User: What surface of this target, a peptidase M24 domain-containing protein from Pseudomonadota, does my nanobody cover?

Target: MKGRRGPDMAACAAAAKTLFDRVEAHWRDTRCSGVALYDFAHAEAKALGWQLNLDIKGHRVSDFPHAIYRAGDLGDYLERPNGGLWILEIQIAHPHKPYGAFYEDLLV

Starting nanobody: QVQLVESGGGLVQAGGSLRLSCAASGSVFNITFLGWYRQAPGKQREVVATSKSTGSIYYADSVKGRFTISRDNDKNTVDLQMNNLKPEDTADYYCRAILKRSRRNYYDYWGQGTQVTVSS

Modelled complex:
């Protein structure tokens, strides 16, 4: 139904930001690892009715252009990620419809 | 090639106020983050206040209610109004800006710092 694409896409974009804010608050309020942070993100996305893309898991701020090595993804980081060093990435999609949203920012 | 220049630091009596300003110049594009950090002698550098391009603002607990961050996207400036200053606020204050060129391509810039000394 063509008339519903706008509202559905706007709701998805709003959910991506909401999810980002909740995940950042969880990081700030706990001392969780990067792995645990994305486990939380996955559970929160599901609770909100959205599917988190598990292949988009954040990265270091300074990976380009002078990166000599890859630091790995935030969602694979086994320690507490320090503030100001990581980009938290949230990509979600509707479970059954062909639309999604992406939100990212510095984890502080 | 971006330069951040802080100004407004100095010596002030406890209970006083200062306003710090940070101006970004050069090849400035798509600033996603502006923030103020500080480092006191013998302490680790800490975040004071941040302003994301989305409008999200964060303050450290130690400065809430006393400090106000504001940004002017047209002038590429970020200011920190510091009221009711305490000796514990004595530190070097640093401006930080992060610019996004594309996914995974961020530029992270720091200013040279400005000294704030609060006497009792």
């Amino acid at each position: 139904m063509k008339g519903r694409r706008g509202p559905d896409m706007a709701a998805c974009a709003a959910a991506a930001k909401t999810l980002f804010d909740r995940v950042e608050a969880h990081w700030r309020d706990t001392r969780c690892s990067g792995v645990a942070l994305y486990d939380f993100a996955h559970a929160e996305a599901k609770a909100l009715g959205w599917q988190l893309n598990l292949d988009i898991k954040g990265h270091r701020v300074s990976d380009f252009p002078h990166a000599i090595y890859r630091a790995g993804d935030l969602g694979d980081y086994l320690e507490r990620p320090n503030g100001g060093l990581w980009i938290l990435e949230i990509q979600i999609a509707h479970p059954h419809k062909p639309y999604g949203a992406f939100y990212e920012d510095l984890l502080v | 090639q971006v330069q951040l220049v802080e100004s407004g630091g100095g010596l002030v009596q406890a209970g006083g106020s200062l306003r710090l300003s940070c101006a970004a110049s050069g090849s400035v594009f798509n600033i996603t983050f502006l923030g103020w950090y500080r480092q006191a002698p013998g302490k680790q550098r800490e975040v004071v206040a941040t302003s994301k391009s989305t409008g999200s603002i964060y303050y450290a607990d130690s400065v809430k209610g006393r400090f106000t961050i504001s940004r002017d996207n047209d002038k590429n400036t970020v200011d920190l109004q510091m009221n009711n200053l305490k000796p514990e606020d004595t530190a070097d204050y640093y401006c930080r800006a992060i610019l996004k060129r594309s996914r995974r391509n961020y530029y992270d810039y720091w200013g040279q710092g400005t000294q704030v000394t609060v006497s009792s």

Model: It covers strands bearing the target's I87, E89 and Y103 through L106, a helix carrying E24 and R28, and loops that include H59, V61, F64 and D73. CDR2 faces the helix and a strand edge, while CDR3 spreads across strands and loops. Numbering is sequential along each chain, with no antibody scheme. All structures and binding outcomes here are computational estimates, and none has been measured.

User: I can only afford mutants that improve binding. Does R104F/D108E qualify?

Model: It doesn't; predicted binding drops sharply. In the starting design, our first reference, CDR3's R104 lies against target H59 and forms a salt bridge with target D73, while D108 touches target V61. Phenylalanine cannot keep that bridge, a plausible cost, but the mutant has no reliable placement and neither swap is tested alone.

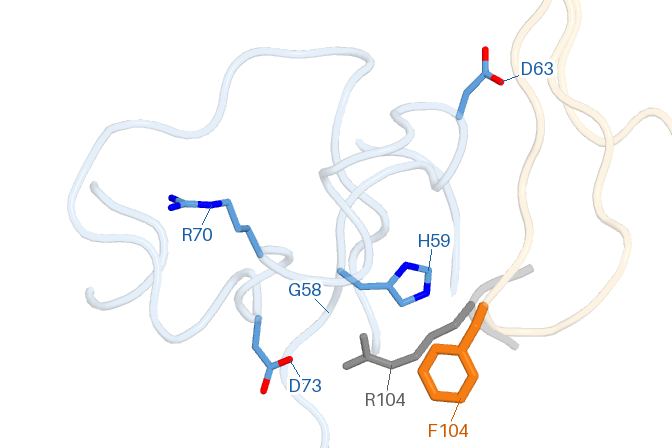
R104F near target H59, D63 and D73, with the old side chain gray, the new one orange and target residues blue. Only one of the repeated predictions is pictured each time, with dashes for its possible hydrogen bonds; a bond that most other predictions lack is treated as absent in the text.

User: I'm thinking about R96K/D108Q, both in CDR3. Worth it?

Model: Not for binding; little change is expected. Lysine keeps arginine's hydrogen bond to the backbone of target G84. Q108 still touches target V61 and adds hydrogen bonds to target S62 and D63, but the binder's T54 loses target Y103. The gains and losses may cancel.

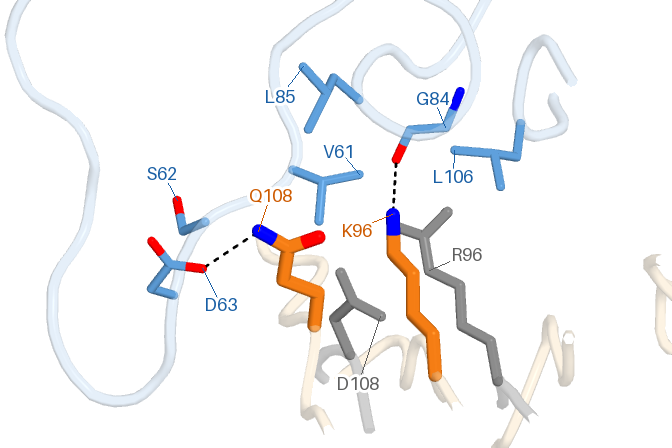
D108Q and R96K with target V61, S62, D63 and G84.

User: Is Y58L/N105Q likely to harm binding?

Model: No, it is predicted to be neutral. CDR2's Y58 rests against target R28, which leucine only grazes. CDR3's N105 touches target F64, whereas glutamine finds no lasting partner. Neither original contact seems essential.

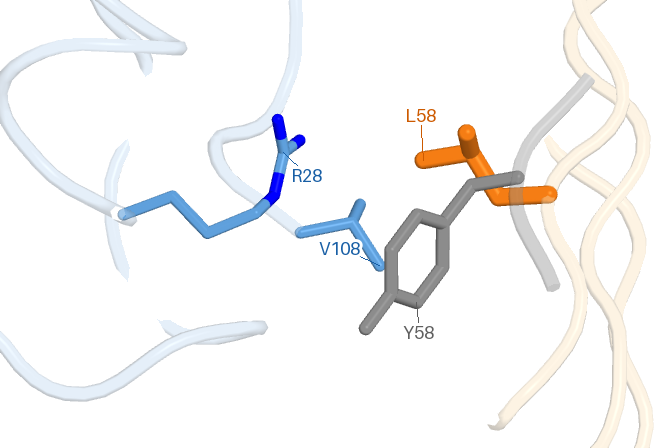
Y58L beside target R28 and V108.

User: Does R96M/R104W make the cut as an improvement?

Model: It doesn't; predicted binding falls a long way. Methionine cannot donate R96's hydrogen bond to target G84, and tryptophan cannot replace R104's salt bridge with target D73. Either loss could matter, but the model cannot place this mutant with confidence.

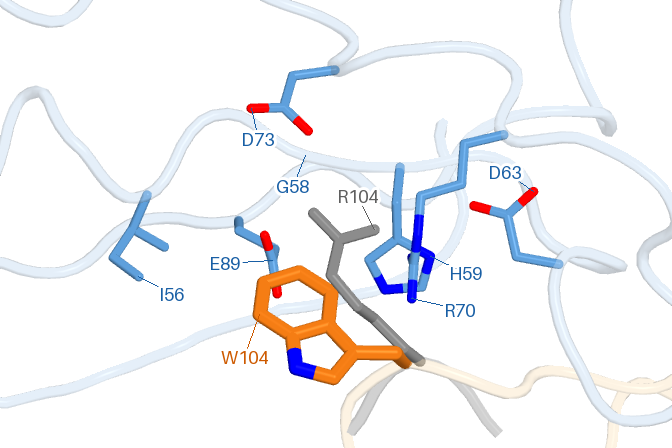
R104W laid onto the earlier design's pose, near target H59, D63 and D73.

User: Would K52V/D108K be worth making?

Model: Probably not; a large loss is predicted. CDR2's K52 pairs with target E24, lies along target D105 and hydrogen bonds to the backbone of target L106. Valine has neither the reach nor the charge for that role. D108K also reverses a charge beside target V61, and with no dependable pose the blame stays unassigned.

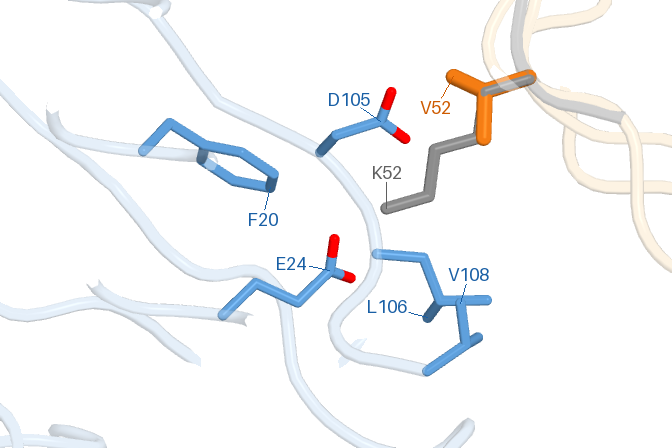
K52V laid onto the earlier design's pose, near target E24, D105 and L106.

User: Is R96Q/Y107W likely to hurt?

Model: Yes, the prediction is weaker binding. CDR3's Y107 has no stable partner to lose, while R96 bonds to target G84. Since lysine is tolerated at 96, the missing positive charge may matter, though tryptophan's bulk could too. The mutant's placement is too uncertain to tell.

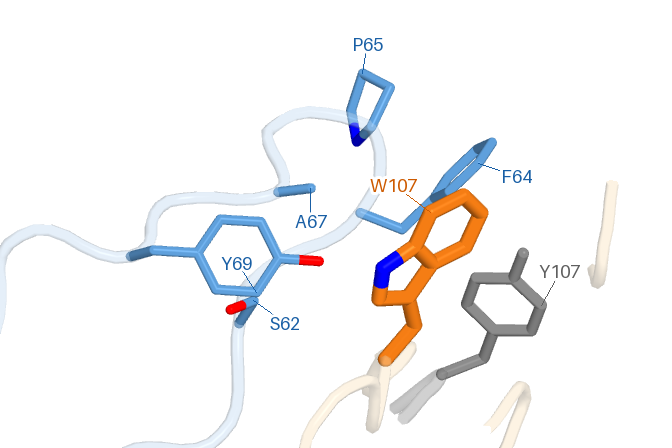
Y107W near target S62, F64 and Y69.

User: Does T54Y/Y106T earn a place in my budget?

Model: It does; predicted binding goes up. In CDR2, Y54 gives up threonine's hydrogen bond to target Y103 but still lies against it. In CDR3, Y106 touches target H59 and I87 and hydrogen bonds to target E104; threonine trades these for a bond to the backbone of target S62. The contacts don't clearly explain the gain. This mutant becomes the reference.

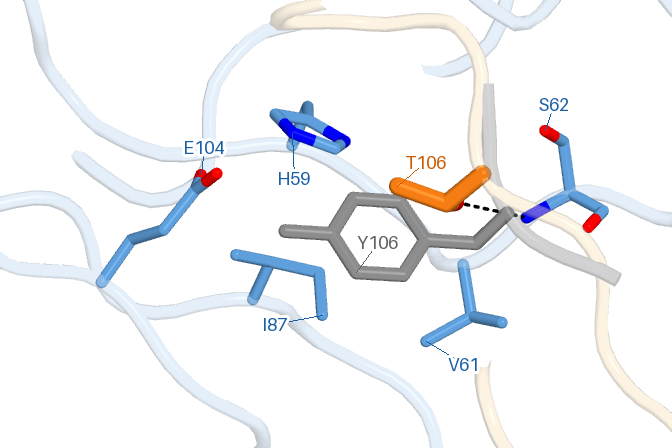
Y106T among target H59, S62, I87 and E104.

User: What about adding N105Y/T106N? Worth it?

Model: Probably, yes. A gain is predicted. N105 has no regular partner in the reference, whereas tyrosine settles against target S62 and F64. N106 keeps a hydrogen bond to target S62 and adds bonding to the backbone of target V61, and the binder's R104 now also engages target D63. CDR3 seems to fit this loop more closely, and both swaps carry forward.

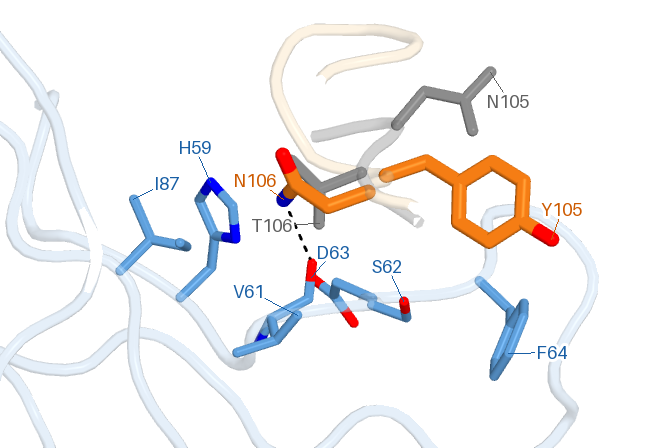
T106N and N105Y along target V61, S62, D63 and F64.

User: Would Y58H/R104K damage binding?

Model: No, it is likely neutral. H58 stays against target R28 and adds a hydrogen bond to it. K104 retains target H59 and the D73 salt bridge but lets go of D63. Lysine may preserve what matters most here, unless histidine is masking a loss. The reference stands.

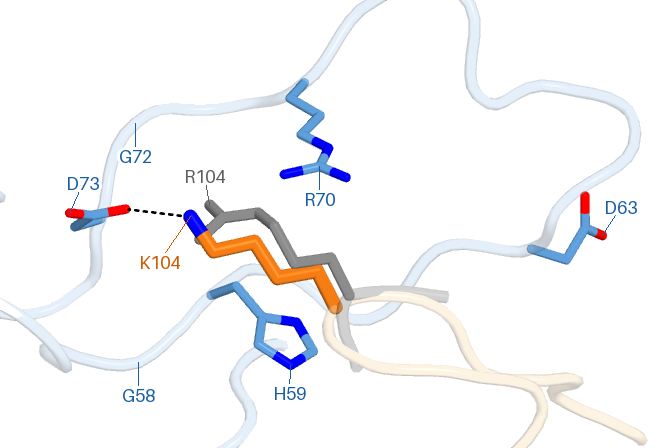
R104K with target H59, D63 and D73.

User: Does K100L/R104K qualify as a gain?

Model: It doesn't; predicted binding goes down. CDR3's K100 forms a salt bridge with target E104, which leucine can only touch. K104 again keeps target D73 and loses D63. Because R104K also appears in a neutral mutant, the lost bridge at 100 is the likelier cause.

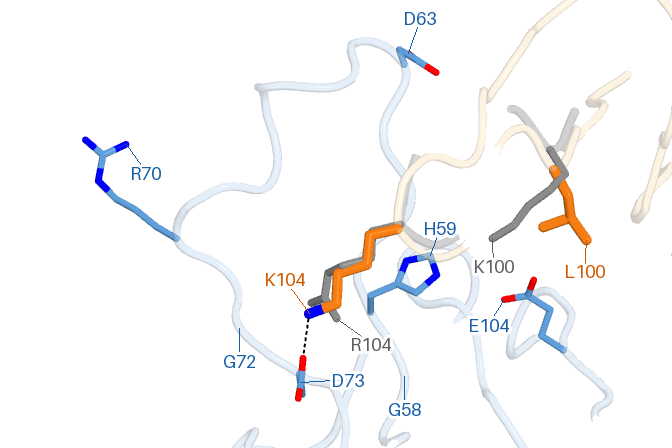
R104K and K100L with target H59, D73 and E104.

User: Is K100L/Y107R worth a try?

Model: Probably not; binding is predicted to fall. L100 again touches target E104 without pairing with its charge, and neither tyrosine nor arginine at 107 holds a partner. The binder's R104 also loosens from target D63. The repeated decline with K100L suggests that target E104 needs a positive neighbour.

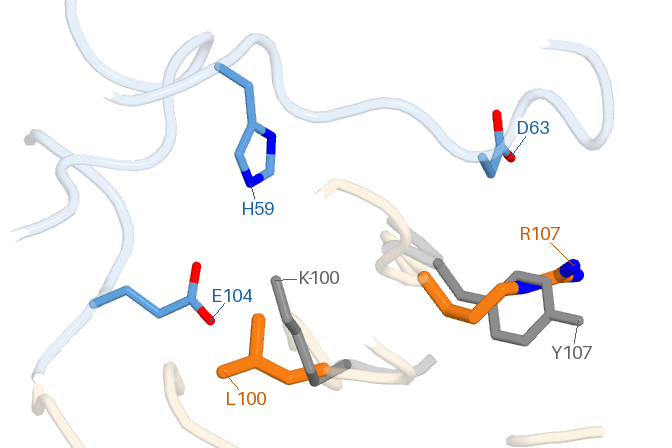
K100L and Y107R with target H59, D63 and E104.

User: Is R96N/D108R likely to be harmful?

Model: Yes, severely so in the prediction. N96 loses target G84. Where D108 only brushes target V61, arginine forms a salt bridge with target D63, bonds to the loop's backbone and takes over G84. However, the binder shifts, and its F33 and T50 leave target V108 while its K52 leaves target F20. The local gains may come at the expense of the wider fit.

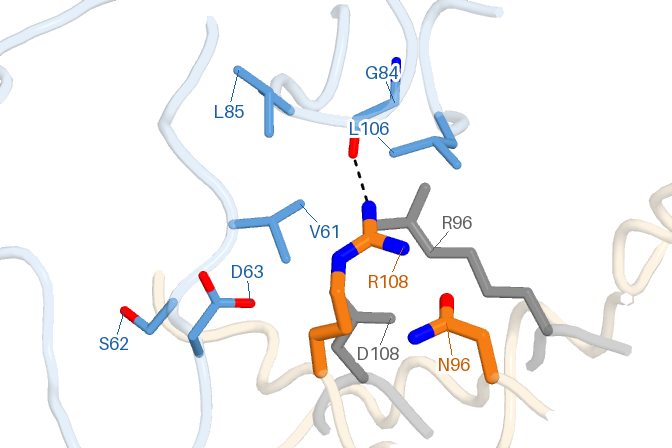
D108R and R96N with target V61, D63 and G84.

User: Can I justify S53N/R104H as an improvement?

Model: No; predicted binding declines. CDR2's position 53 only skims target Y103 and D105 with either residue. H104 touches target R70 instead of H59 and loses the salt bridges to target D63 and D73. Histidine is shorter and mostly uncharged, so that swap is the more plausible cause.

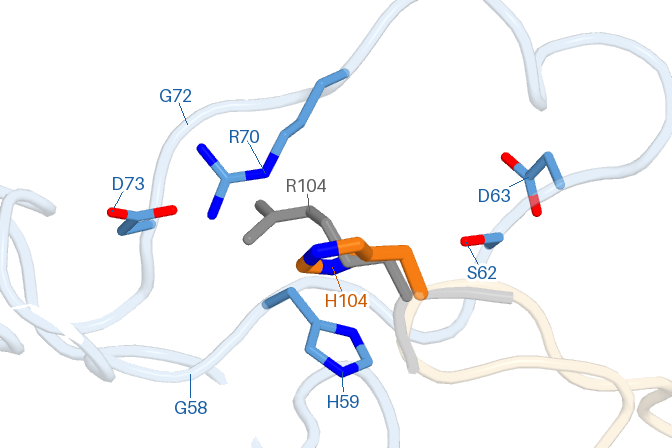
R104H near target H59, D63, R70 and D73.

User: I'm considering Y54M/Y58E. Worth it?

Model: Not for binding; no real change is expected. Y54 touches target K17 and Y103 in the reference, and methionine keeps only Y103. E58 turns tyrosine's contact with target R28 into a salt bridge but sits near the negative target E24, so attraction and repulsion may offset each other.

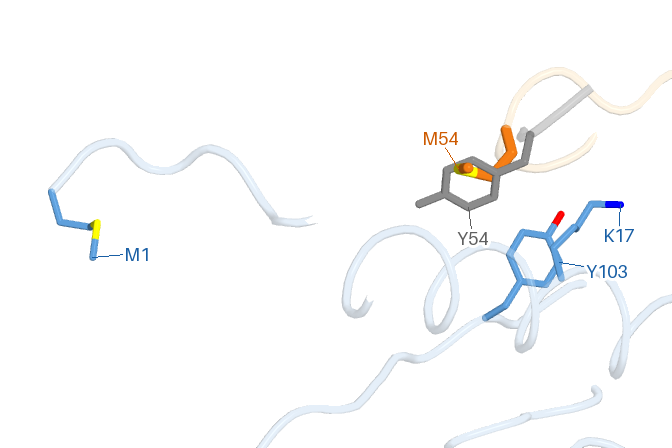
Y54M beside target K17 and Y103.

User: Is F33L/N106W likely to harm binding?

Model: No, it is predicted to help. CDR1's F33 rests on target L106 and V108, which leucine scarcely reaches. W106 gives up asparagine's bonds to target V61 but spreads across target H59, I87, E104 and D105, with a backbone bond to S62. The binder shifts, bringing its I98 onto target L106 and its Y54 into a backbone hydrogen bond with target Y103. The broad ring plausibly drives the gain, though leucine may help the shift. This is the new reference.

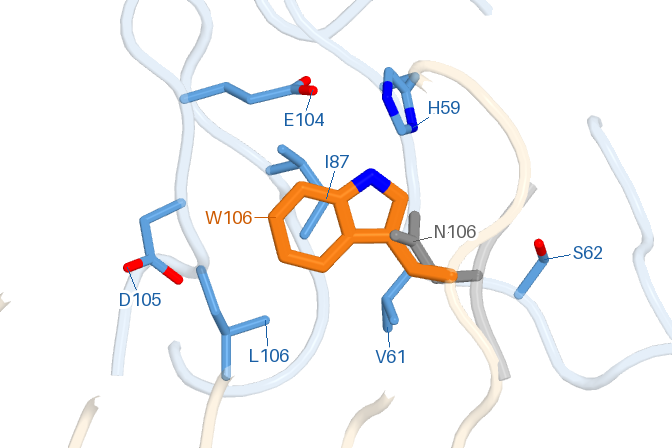
N106W among target H59, S62, I87, E104 and D105.

User: Does I57L/W106Y deserve my budget?

Model: It doesn't; predicted binding drops steeply. CDR2's position 57 makes no sustained contact either way. Y106 keeps target H59 and I87 and hydrogen bonds to target E104, but loses tryptophan's contacts with target D105 and S62. The binder's Y54 also loses its bond to target Y103. The return to tyrosine is the likelier cause, though size alone cannot explain it, since threonine and asparagine both appear in improved mutants.

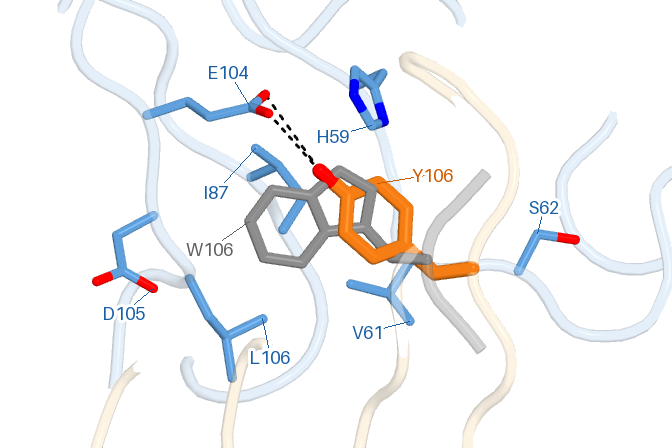
W106Y among target H59, I87, E104 and D105.

User: Which design comes out best, and what does this target want?

Model: The best carries F33L/T54Y/N105Y/Y106W relative to the start. It is predicted to bind far better, with moderate confidence in the modelled interface.

Final nanobody: QVQLVESGGGLVQAGGSLRLSCAASGSVFNITLLGWYRQAPGKQREVVATSKSYGSIYYADSVKGRFTISRDNDKNTVDLQMNNLKPEDTADYYCRAILKRSRRYWYDYWGQGTQVTVSS

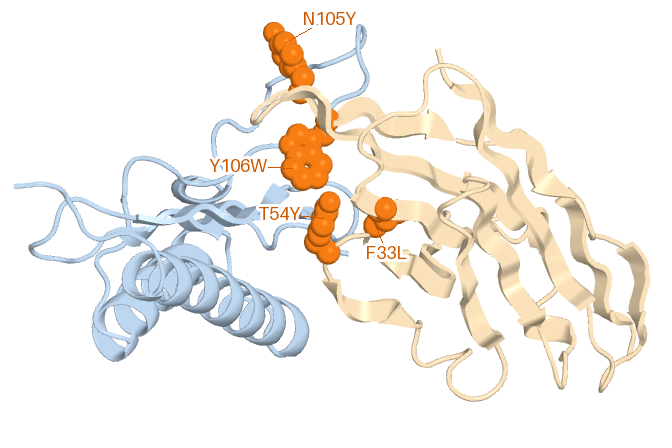
The final complex, with the target pale blue, the binder pale orange and side chains that differ from the start as orange spheres.

The predictions favor long, positive side chains facing the target's acidic residues: binder K52 at target E24, K100 at target E104, and arginine or perhaps lysine at 104 for target D73. Binder R103 also pairs with target E89, though it is never swapped. At 96, they favor arginine or lysine reaching the backbone of target G84.

Among these charges, the favored design lays tryptophan at 106 across target H59 and I87, with binder I98 against target L106. Binder positions 54 and 58 appear more forgiving, and Y105 has no clear contact in the final pose.

The predictions argue against stripping the charge from 52, 96, 100 or 104 and against returning 106 to tyrosine. At 108, glutamine is tolerated, while glutamate, lysine and arginine appear only in much poorer mutants. Every swap comes paired with another, so these preferences remain inferences, and a new salt bridge is no sure gain if the rest of the binder slips.